# Side-chain swaps in a minibinder against a pentapeptide repeat protein

The target is a pentapeptide repeat protein from Gammaproteobacteria.

Target sequence: MRNKSKSRPDHSKVDWRNLEKDGENFRKFNFFSARFEFSKLTNCDFSAVSAKRACFINADLSGSNFTGANLEGANFRGANLTGVNFKSAVLKHANFENAIVDGANFLNVNINMVKKLKLSESQQREIEEAKQAEKDRAAADLAARKAKKEAELNQ

Starting binder sequence: QAYDEDSFEFLAEQIEMIRIFIPESDIPGLKDYREDVDWLKRELKKARLKPSHLSLLRREIDELYREIEEQIERVRRQ

Computed backbone of the complex, before any changes:
């Protein structure tokens, strides 16, 4: 569902091809279906943006922050994503064909439905370790709740 | 008189993404997608596309309208 945010700067469907910015703050902006083809947007803050179906084909996004962004269906084909932070981003259906992802952070990202993402062995290991840590915490929380309930019943 | 190949790819990807989400959408979502297709139809008129690309995307857009209406009917029957 398209985000109809009441407090987000609304730049949905903008055509910002070939835009050049460094270190710009776009935190929480609405970029639904926005166009950034061939842009240079290095070290920019895209945290928590709503950017479903946004197009970043051949963009240079190196060093940028997409923490917590909604990037469902976004197109990163050919993009330079070196050192990009995707922690906790939603990347379902996003396309990474020919993207450079060296040093990019994919912690807490579900990559099962991401198109053509090629991760290094170390990146894959980090994702799996984070998944296992989350499962271990959930199991411990459940066990603690059961133990507390059992103790209450024995009183 | 260069054709805008970037816009062809952009519009084609928007169509593909809408098609993927139609089966998962509720009635309000489907109506939102219908408005998106209206927007794509307007963007198609503005883009300088090869005639073959224009013809293809026109057919894809017509198909999207049909798919959206069919899904609305399917959900309503449930």
């Amino acid at each position: 569902m398209r985000n109809k945010s009441k407090s987000r700067p609304d730049h949905s469907k903008v055509d910002w091809r070939n835009l050049e910015k460094d270190g710009e703050n776009f935190r929480k902006f609405n970029f639904f279906s926005a166009r950034f083809e061939f842009s240079k947007l290095t070290n920019c803050d895209f945290s928590a943006v709503s950017a479903k179906r946004a197009c970043f084909i051949n963009a240079d996004l190196s060093g940028s922050n997409f923490t917590g962004a909604n990037l469902e269906g976004a197109n990163f084909r050919g993009a330079n994503l070196t050192g990009v932070n995707f922690k906790s981003a939603v990347l379902k259906h996003a396309n990474f064909e020919n993207a450079i992802v060296d040093g990019a952070n994919f912690l807490n990202v579900n990559i099962n439905m991401v198109k053509k993402l090629k991760l290094s062995e170390s990146q894959q290991r980090e994702i799996e370790e984070a998944k296992q840590a989350e499962k271990d915490r959930a199991a411990a929380d459940l066990a603690a709740r059961k133990a507390k309930k059992e103790a209450e019943l024995n009183q | 008189q260069a054709y805008d190949e970037d816009s062809f790819e952009f519009l084609a990807e928007q169509i593909e993404m809408i098609r993927i989400f139609i089966p998962e959408s509720d009635i309000p979502g489907l109506k939102d997608y219908r408005e998106d297709v209206d927007w794509l139809k307007r963007e198609l008129k503005k883009a300088r596309l090869k005639p073959s690309h224009l013809s293809l995307l026109r057919r894809e857009i017509d198909e999207l309208y049909r798919e959206i209406e069919e899904q609305i009917e399917r959900v309503r029957r449930q």

All structures, and every call on whether a swap strengthens, weakens or maintains binding, are computed rather than measured.

## Helices 1 and 3

The first mutant, p.Ile18Trp, replaces a binder helix 1 residue that rests against target Arg53. It is expected to weaken binding greatly relative to the starting design, which serves as the reference until a mutant improves on it. No reliable complex emerges, possibly because the bulky indole does not fit beside Arg53.

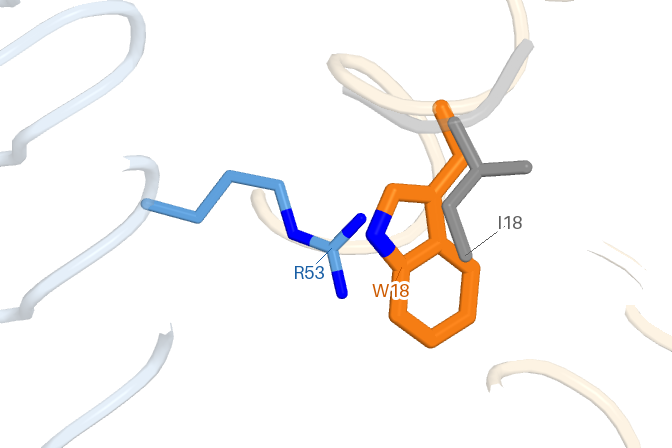
The p.Ile18Trp swap overlaid on the earlier pose, with the old side chain gray, the new one orange and target Arg53 blue. Dashes in these pictures mark polar contacts in a single prediction; the description keeps to bonds found in a majority of the models.

In helix 3, p.Arg58Glu reverses the charge of a residue with no lasting target contact. This does essentially nothing to predicted binding, and the reference stands. The glutamate also makes no stable contact, which probably explains the tolerance.

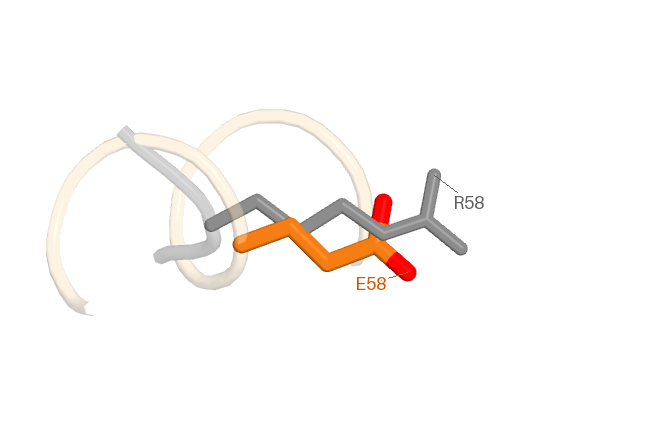
The p.Arg58Glu swap, with no target residue near enough to show.

For p.Ser7Glu, which replaces a helix 1 serine hydrogen-bonded to target Arg35, the computed verdict is strongly unfavorable. The binder cannot be placed with confidence. Although glutamate could pair with arginine, this site may have room only for a short side chain.

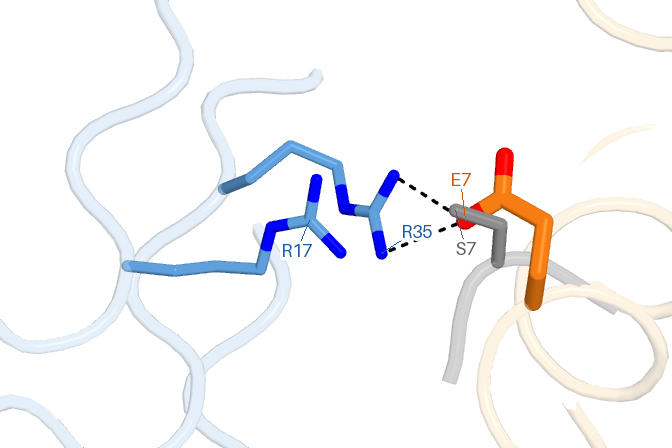
The p.Ser7Glu swap beside target Arg17 and Arg35.

The p.Asp6Ser swap alters a residue that lies against target Phe38 and forms a backbone hydrogen bond with target Arg35. It is expected to improve binding, and the mutant becomes the reference. Ser6 keeps those contacts and adds a hydrogen bond to target Arg17, a plausible source of the gain. Binder Gln14 also settles against target Arg53.

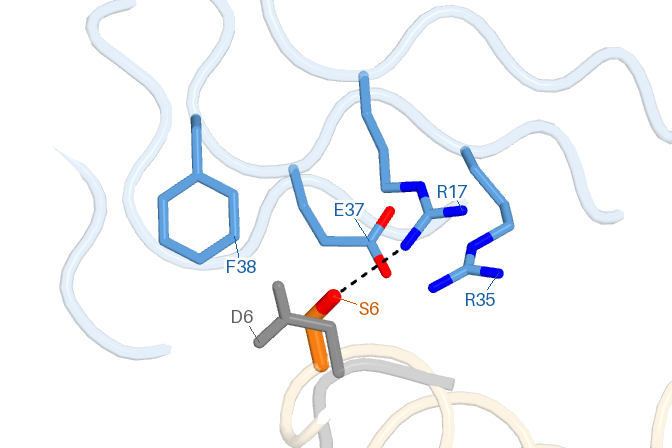
The p.Asp6Ser swap with target Arg17, Arg35, Glu37 and Phe38.

Next, p.Ser7Leu replaces a serine that now hydrogen-bonds to both target Arg17 and Arg35. Relative to the reference, it sharply reduces predicted binding. No dependable pose is found. Like glutamate, leucine is larger than serine and lacks its hydroxyl, suggesting that the site needs a small polar group.

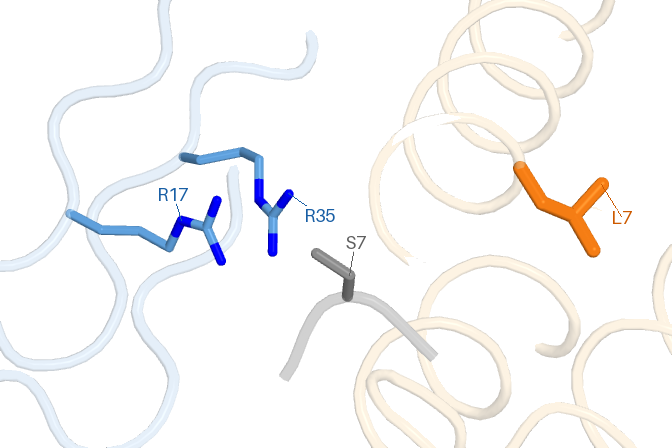
The p.Ser7Leu swap overlaid on the earlier pose, near target Arg17 and Arg35.

## Central helix 1 and helix 2

For p.Glu13Trp, which replaces a helix 1 glutamate salt-bridged to target Lys115, the computed verdict is strongly favorable, and the mutant becomes the reference. Trp13 hydrogen-bonds to the backbone of target Gly73 and covers Gly73, Asn75, Asn95 and Lys115. A broad ring with a hydrogen-bond donor appears to suit these loops, outweighing the loss of the salt bridge and of binder Gln14's packing against target Arg53.

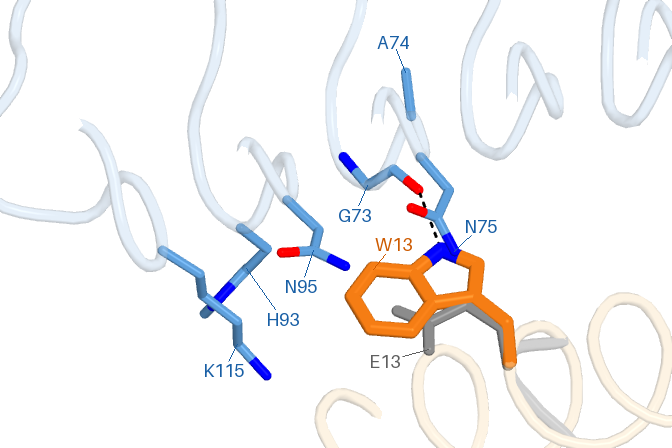
The p.Glu13Trp swap among target Gly73, Ala74, Asn75, His93, Asn95 and Lys115.

In helix 2, p.Tyr33Leu changes a residue that only grazes target Arg53. It is expected to leave binding about as is and is not retained. Leucine makes similarly marginal contact, so the ring probably contributes little. Elsewhere, binder Phe21 meets target Arg53, binder Glu24 nears the like-charged target Glu72, and binder Glu9 leaves target Ile57.

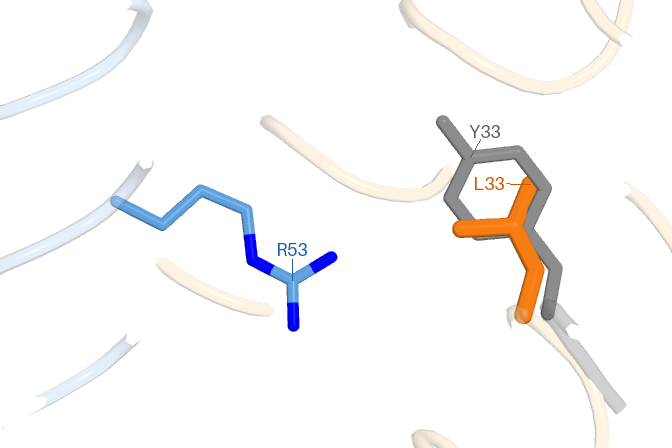
The p.Tyr33Leu swap beside target Arg53.

The mutant p.Trp13Gln + p.Trp39Gln removes both the ring over target Gly73 and a helix 2 ring resting on target Lys13 and Ser33. Its predicted effect is a steep loss of binding, with no well-defined complex. Lost aromatic packing is a likely cause, but the swaps' effects cannot be separated.

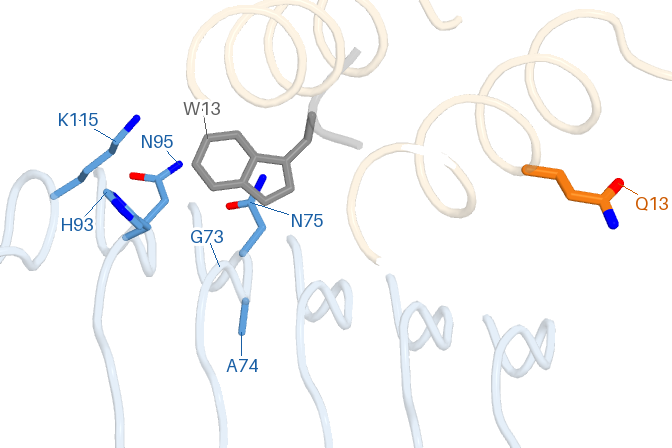
The p.Trp13Gln swap overlaid on the earlier pose, with target Gly73, Ala74, Asn75, His93, Asn95 and Lys115.

In p.Phe21Glu + p.Tyr33Leu, the outgoing helix 1 phenylalanine contacts target Glu72 and His93, while the tyrosine skims target Arg53. The computed verdict is favorable, and both swaps enter the reference. Glu21 forms salt bridges with target Lys52 and Arg53, whereas Leu33 only brushes target Arg2 and Arg53. Since p.Tyr33Leu alone is neutral, the new charge pairing probably drives the gain. Binder Asp32 and Asp36 also engage target Arg2, although Asp36 releases target Lys13, and target Arg53 loses its packing with binder Ile18 and a hydrogen bond with binder Gln14.

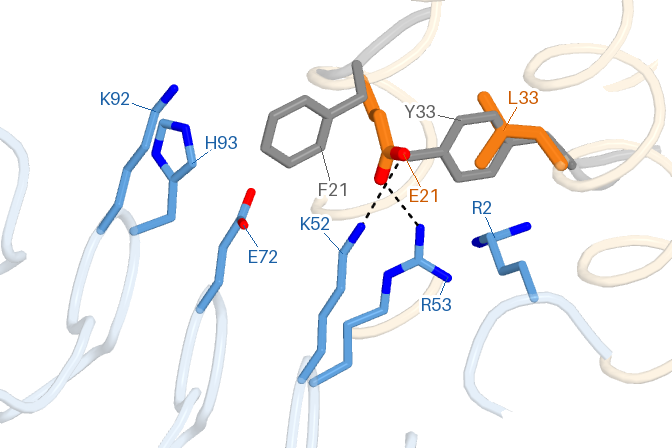
The p.Phe21Glu + p.Tyr33Leu swaps with target Arg2, Lys52, Arg53, Glu72, Lys92 and His93.

The mutant p.Asp32Pro + p.Asp36Glu alters the helix 2 aspartates paired with target Arg2, of which Asp36 also contacts target Arg53 and Phe32. It is expected to weaken binding greatly. Neither new residue holds a target contact, binder Ser6 loses its hydrogen bonds, and binder Glu21 parts from target Arg53. New contacts, including a salt bridge from binder Glu69 to target Lys13, do not compensate. Proline may distort the helix, or the longer glutamate may misplace its charge.

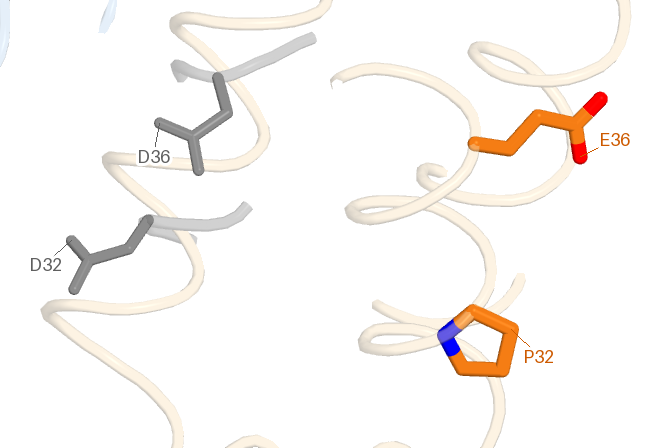
The p.Asp32Pro + p.Asp36Glu swaps, with the old binder overlaid on the new pose and no target residue near enough to show.

## The helix 1 face around Phe10 and outlying sites

In p.Phe10Lys + p.Glu35Met, the original phenylalanine sits against target Arg35 and Cys55, while the helix 2 glutamate has no persistent target partner. The pair sharply reduces predicted binding. The binder shifts, Lys10 keeps Arg35 but loses Cys55, and Met35 remains unengaged. Trading a ring for a positive charge beside arginine is the likelier cause, though neither swap is tested alone.

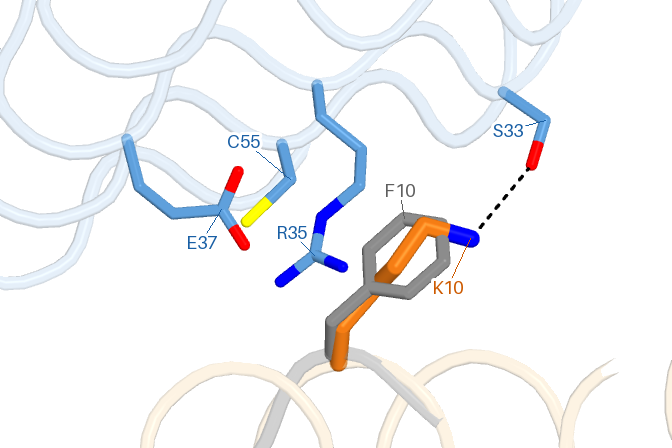
The p.Phe10Lys swap with target Ser33, Arg35, Glu37 and Cys55.

For p.Phe10Glu, which takes the same ring away from target Arg35 and Cys55, the computed verdict is strongly unfavorable. No reliable pose results. Even a charge complementary to arginine apparently cannot replace the phenyl ring's fit.

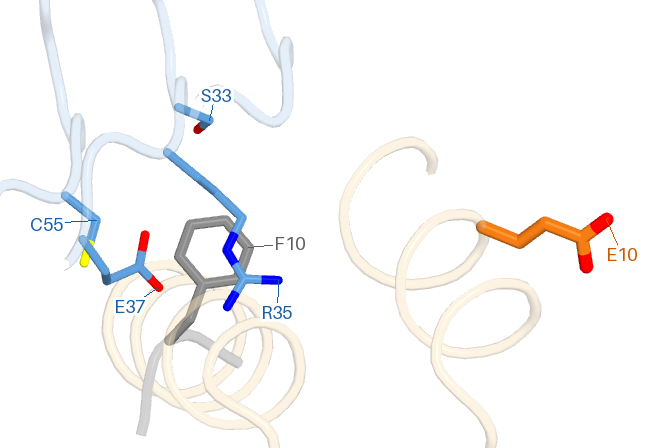
The p.Phe10Glu swap overlaid on the earlier pose, with target Ser33, Arg35, Glu37 and Cys55.

The p.Glu9Asp swap shortens a side chain that leans on target Ile57 and pairs with target Arg77. It is expected to leave binding essentially unchanged, so the reference keeps Glu9. Aspartate preserves the salt bridge without the Ile57 contact, suggesting that this packing matters little.

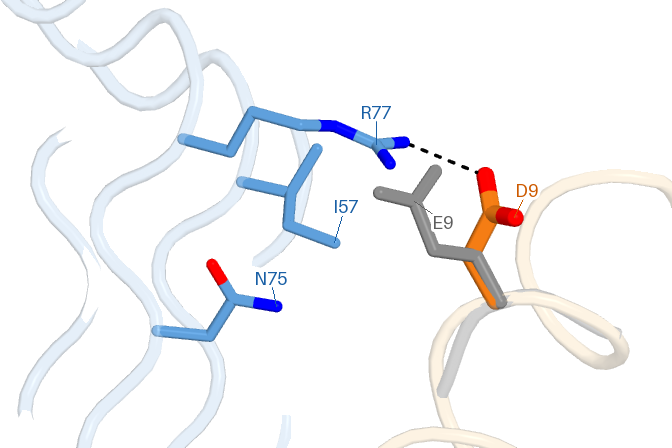
The p.Glu9Asp swap near target Ile57, Asn75 and Arg77.

The mutant p.Ser7Tyr + p.Trp13Ser replaces the serine bonded to target Arg35 and the tryptophan covering the target's Gly73 patch. It lowers predicted binding far below the reference. Tyr7 lies against Arg35 without the hydrogen bond, Ser13 bonds only to target Asn75, and binder Ser6 loses its hydrogen bonds. Crowding at position 7 and lost packing at position 13 may both contribute.

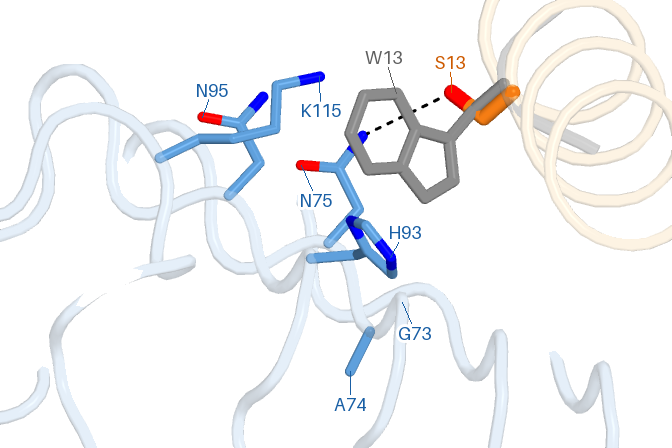
The p.Trp13Ser swap among target Gly73, Ala74, Asn75, His93, Asn95 and Lys115.

In p.Glu9Ala + p.Glu24Tyr, the first glutamate contacts target Ile57 and Arg77, and the second scarcely reaches target Lys92. The computed verdict is strongly unfavorable, with no trustworthy placement of the binder. Losing the Arg77 salt bridge, which aspartate preserves, could explain this, but the tyrosine may also matter.

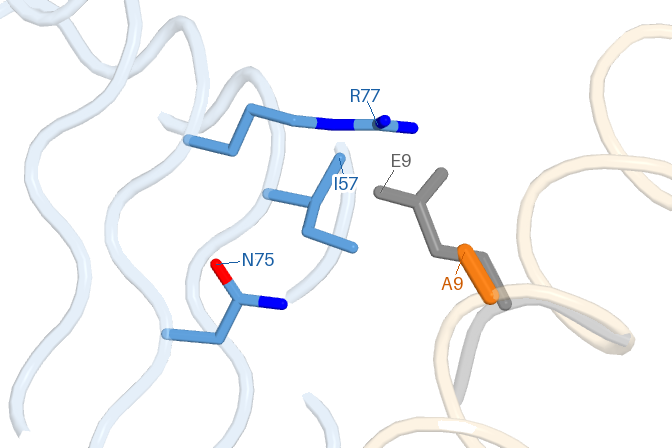
The p.Glu9Ala swap near target Ile57, Asn75 and Arg77.

The mutant p.Trp39Tyr + p.Tyr65Arg changes the ring on target Lys13 and Ser33, along with a helix 3 residue lacking stable target contact. It is expected to weaken binding greatly and yields no convincing complex. The contacts leave the cause open: tyrosine may cover too little surface, or Arg65 may disturb the binder's fold.

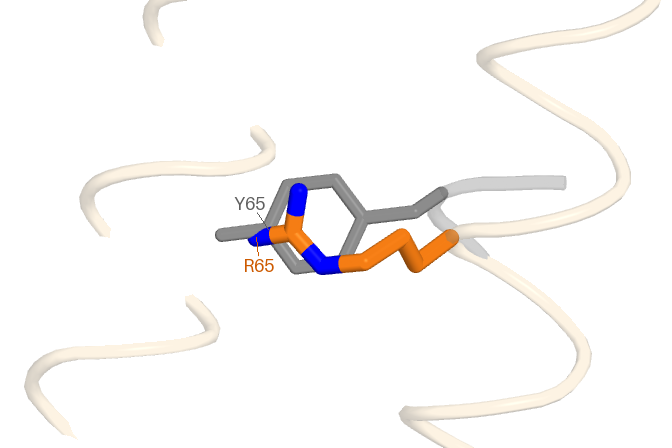
The p.Tyr65Arg swap overlaid on the earlier pose, with no target residue near enough to show.

The mutant p.Phe10Trp + p.Trp13Gln enlarges the ring on target Arg35 and Cys55 and removes the one over target Gly73. Its predicted effect is a large drop in binding, and the pose is uncertain. Loss of Trp13 is a plausible contributor, although Trp10 may also be too bulky.

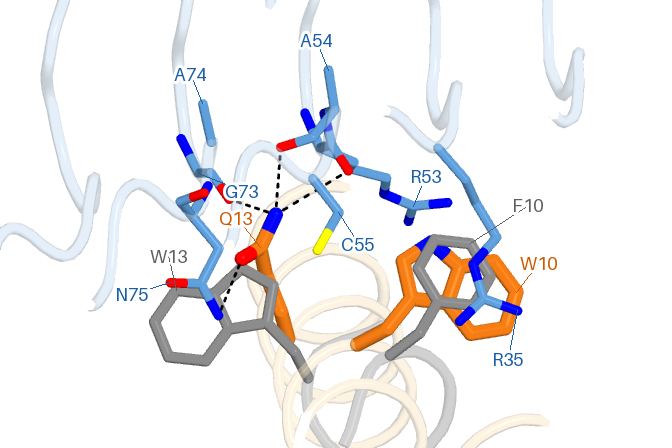
The p.Phe10Trp + p.Trp13Gln swaps with target Arg35, Arg53, Ala54, Cys55, Gly73, Ala74 and Asn75.

## The whole interface

The best-ranked design carries p.Asp6Ser + p.Glu13Trp + p.Phe21Glu + p.Tyr33Leu. It is predicted to bind far better than the start, through a confidently modelled interface.

Its sequence: QAYDESSFEFLAWQIEMIRIEIPESDIPGLKDLREDVDWLKRELKKARLKPSHLSLLRREIDELYREIEEQIERVRRQ

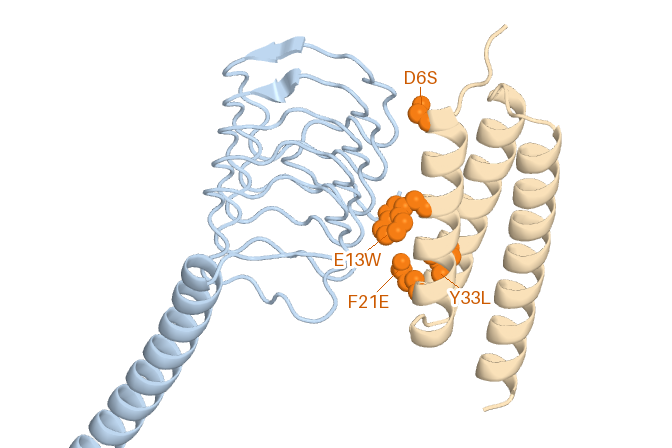
The whole final complex, with the target pale blue, the binder pale orange and side chains that differ from the start as orange spheres.

The predictions favor a binder whose helix 1 lays aromatic rings on the target's loops. Tryptophan at position 13 gives the largest gain, combining broad packing with a hydrogen bond to target Gly73, and phenylalanine at position 10 suits target Arg35 and Cys55. Serines at positions 6 and 7 fit beside target Arg17 and Arg35. Binder Gln14, Met17 and Ile20 extend this face but are not varied.

They also favor acidic side chains facing the target's basic ones: binder position 4 toward Arg17, position 9 (glutamate or aspartate) toward Arg77, and position 21 toward Lys52 and Arg53. In helix 2, Asp32 and Asp36 pair with target Arg2, and Trp39 covers target Lys13 and Ser33, though these are tested only in double mutants.

Binder positions 33 and 58 tolerate the swaps tried. The predictions disfavor larger side chains at position 7, charge at position 10, tryptophan at position 18, and combinations that give up Trp13, Trp39, the acid at position 9, or Asp32 and Asp36.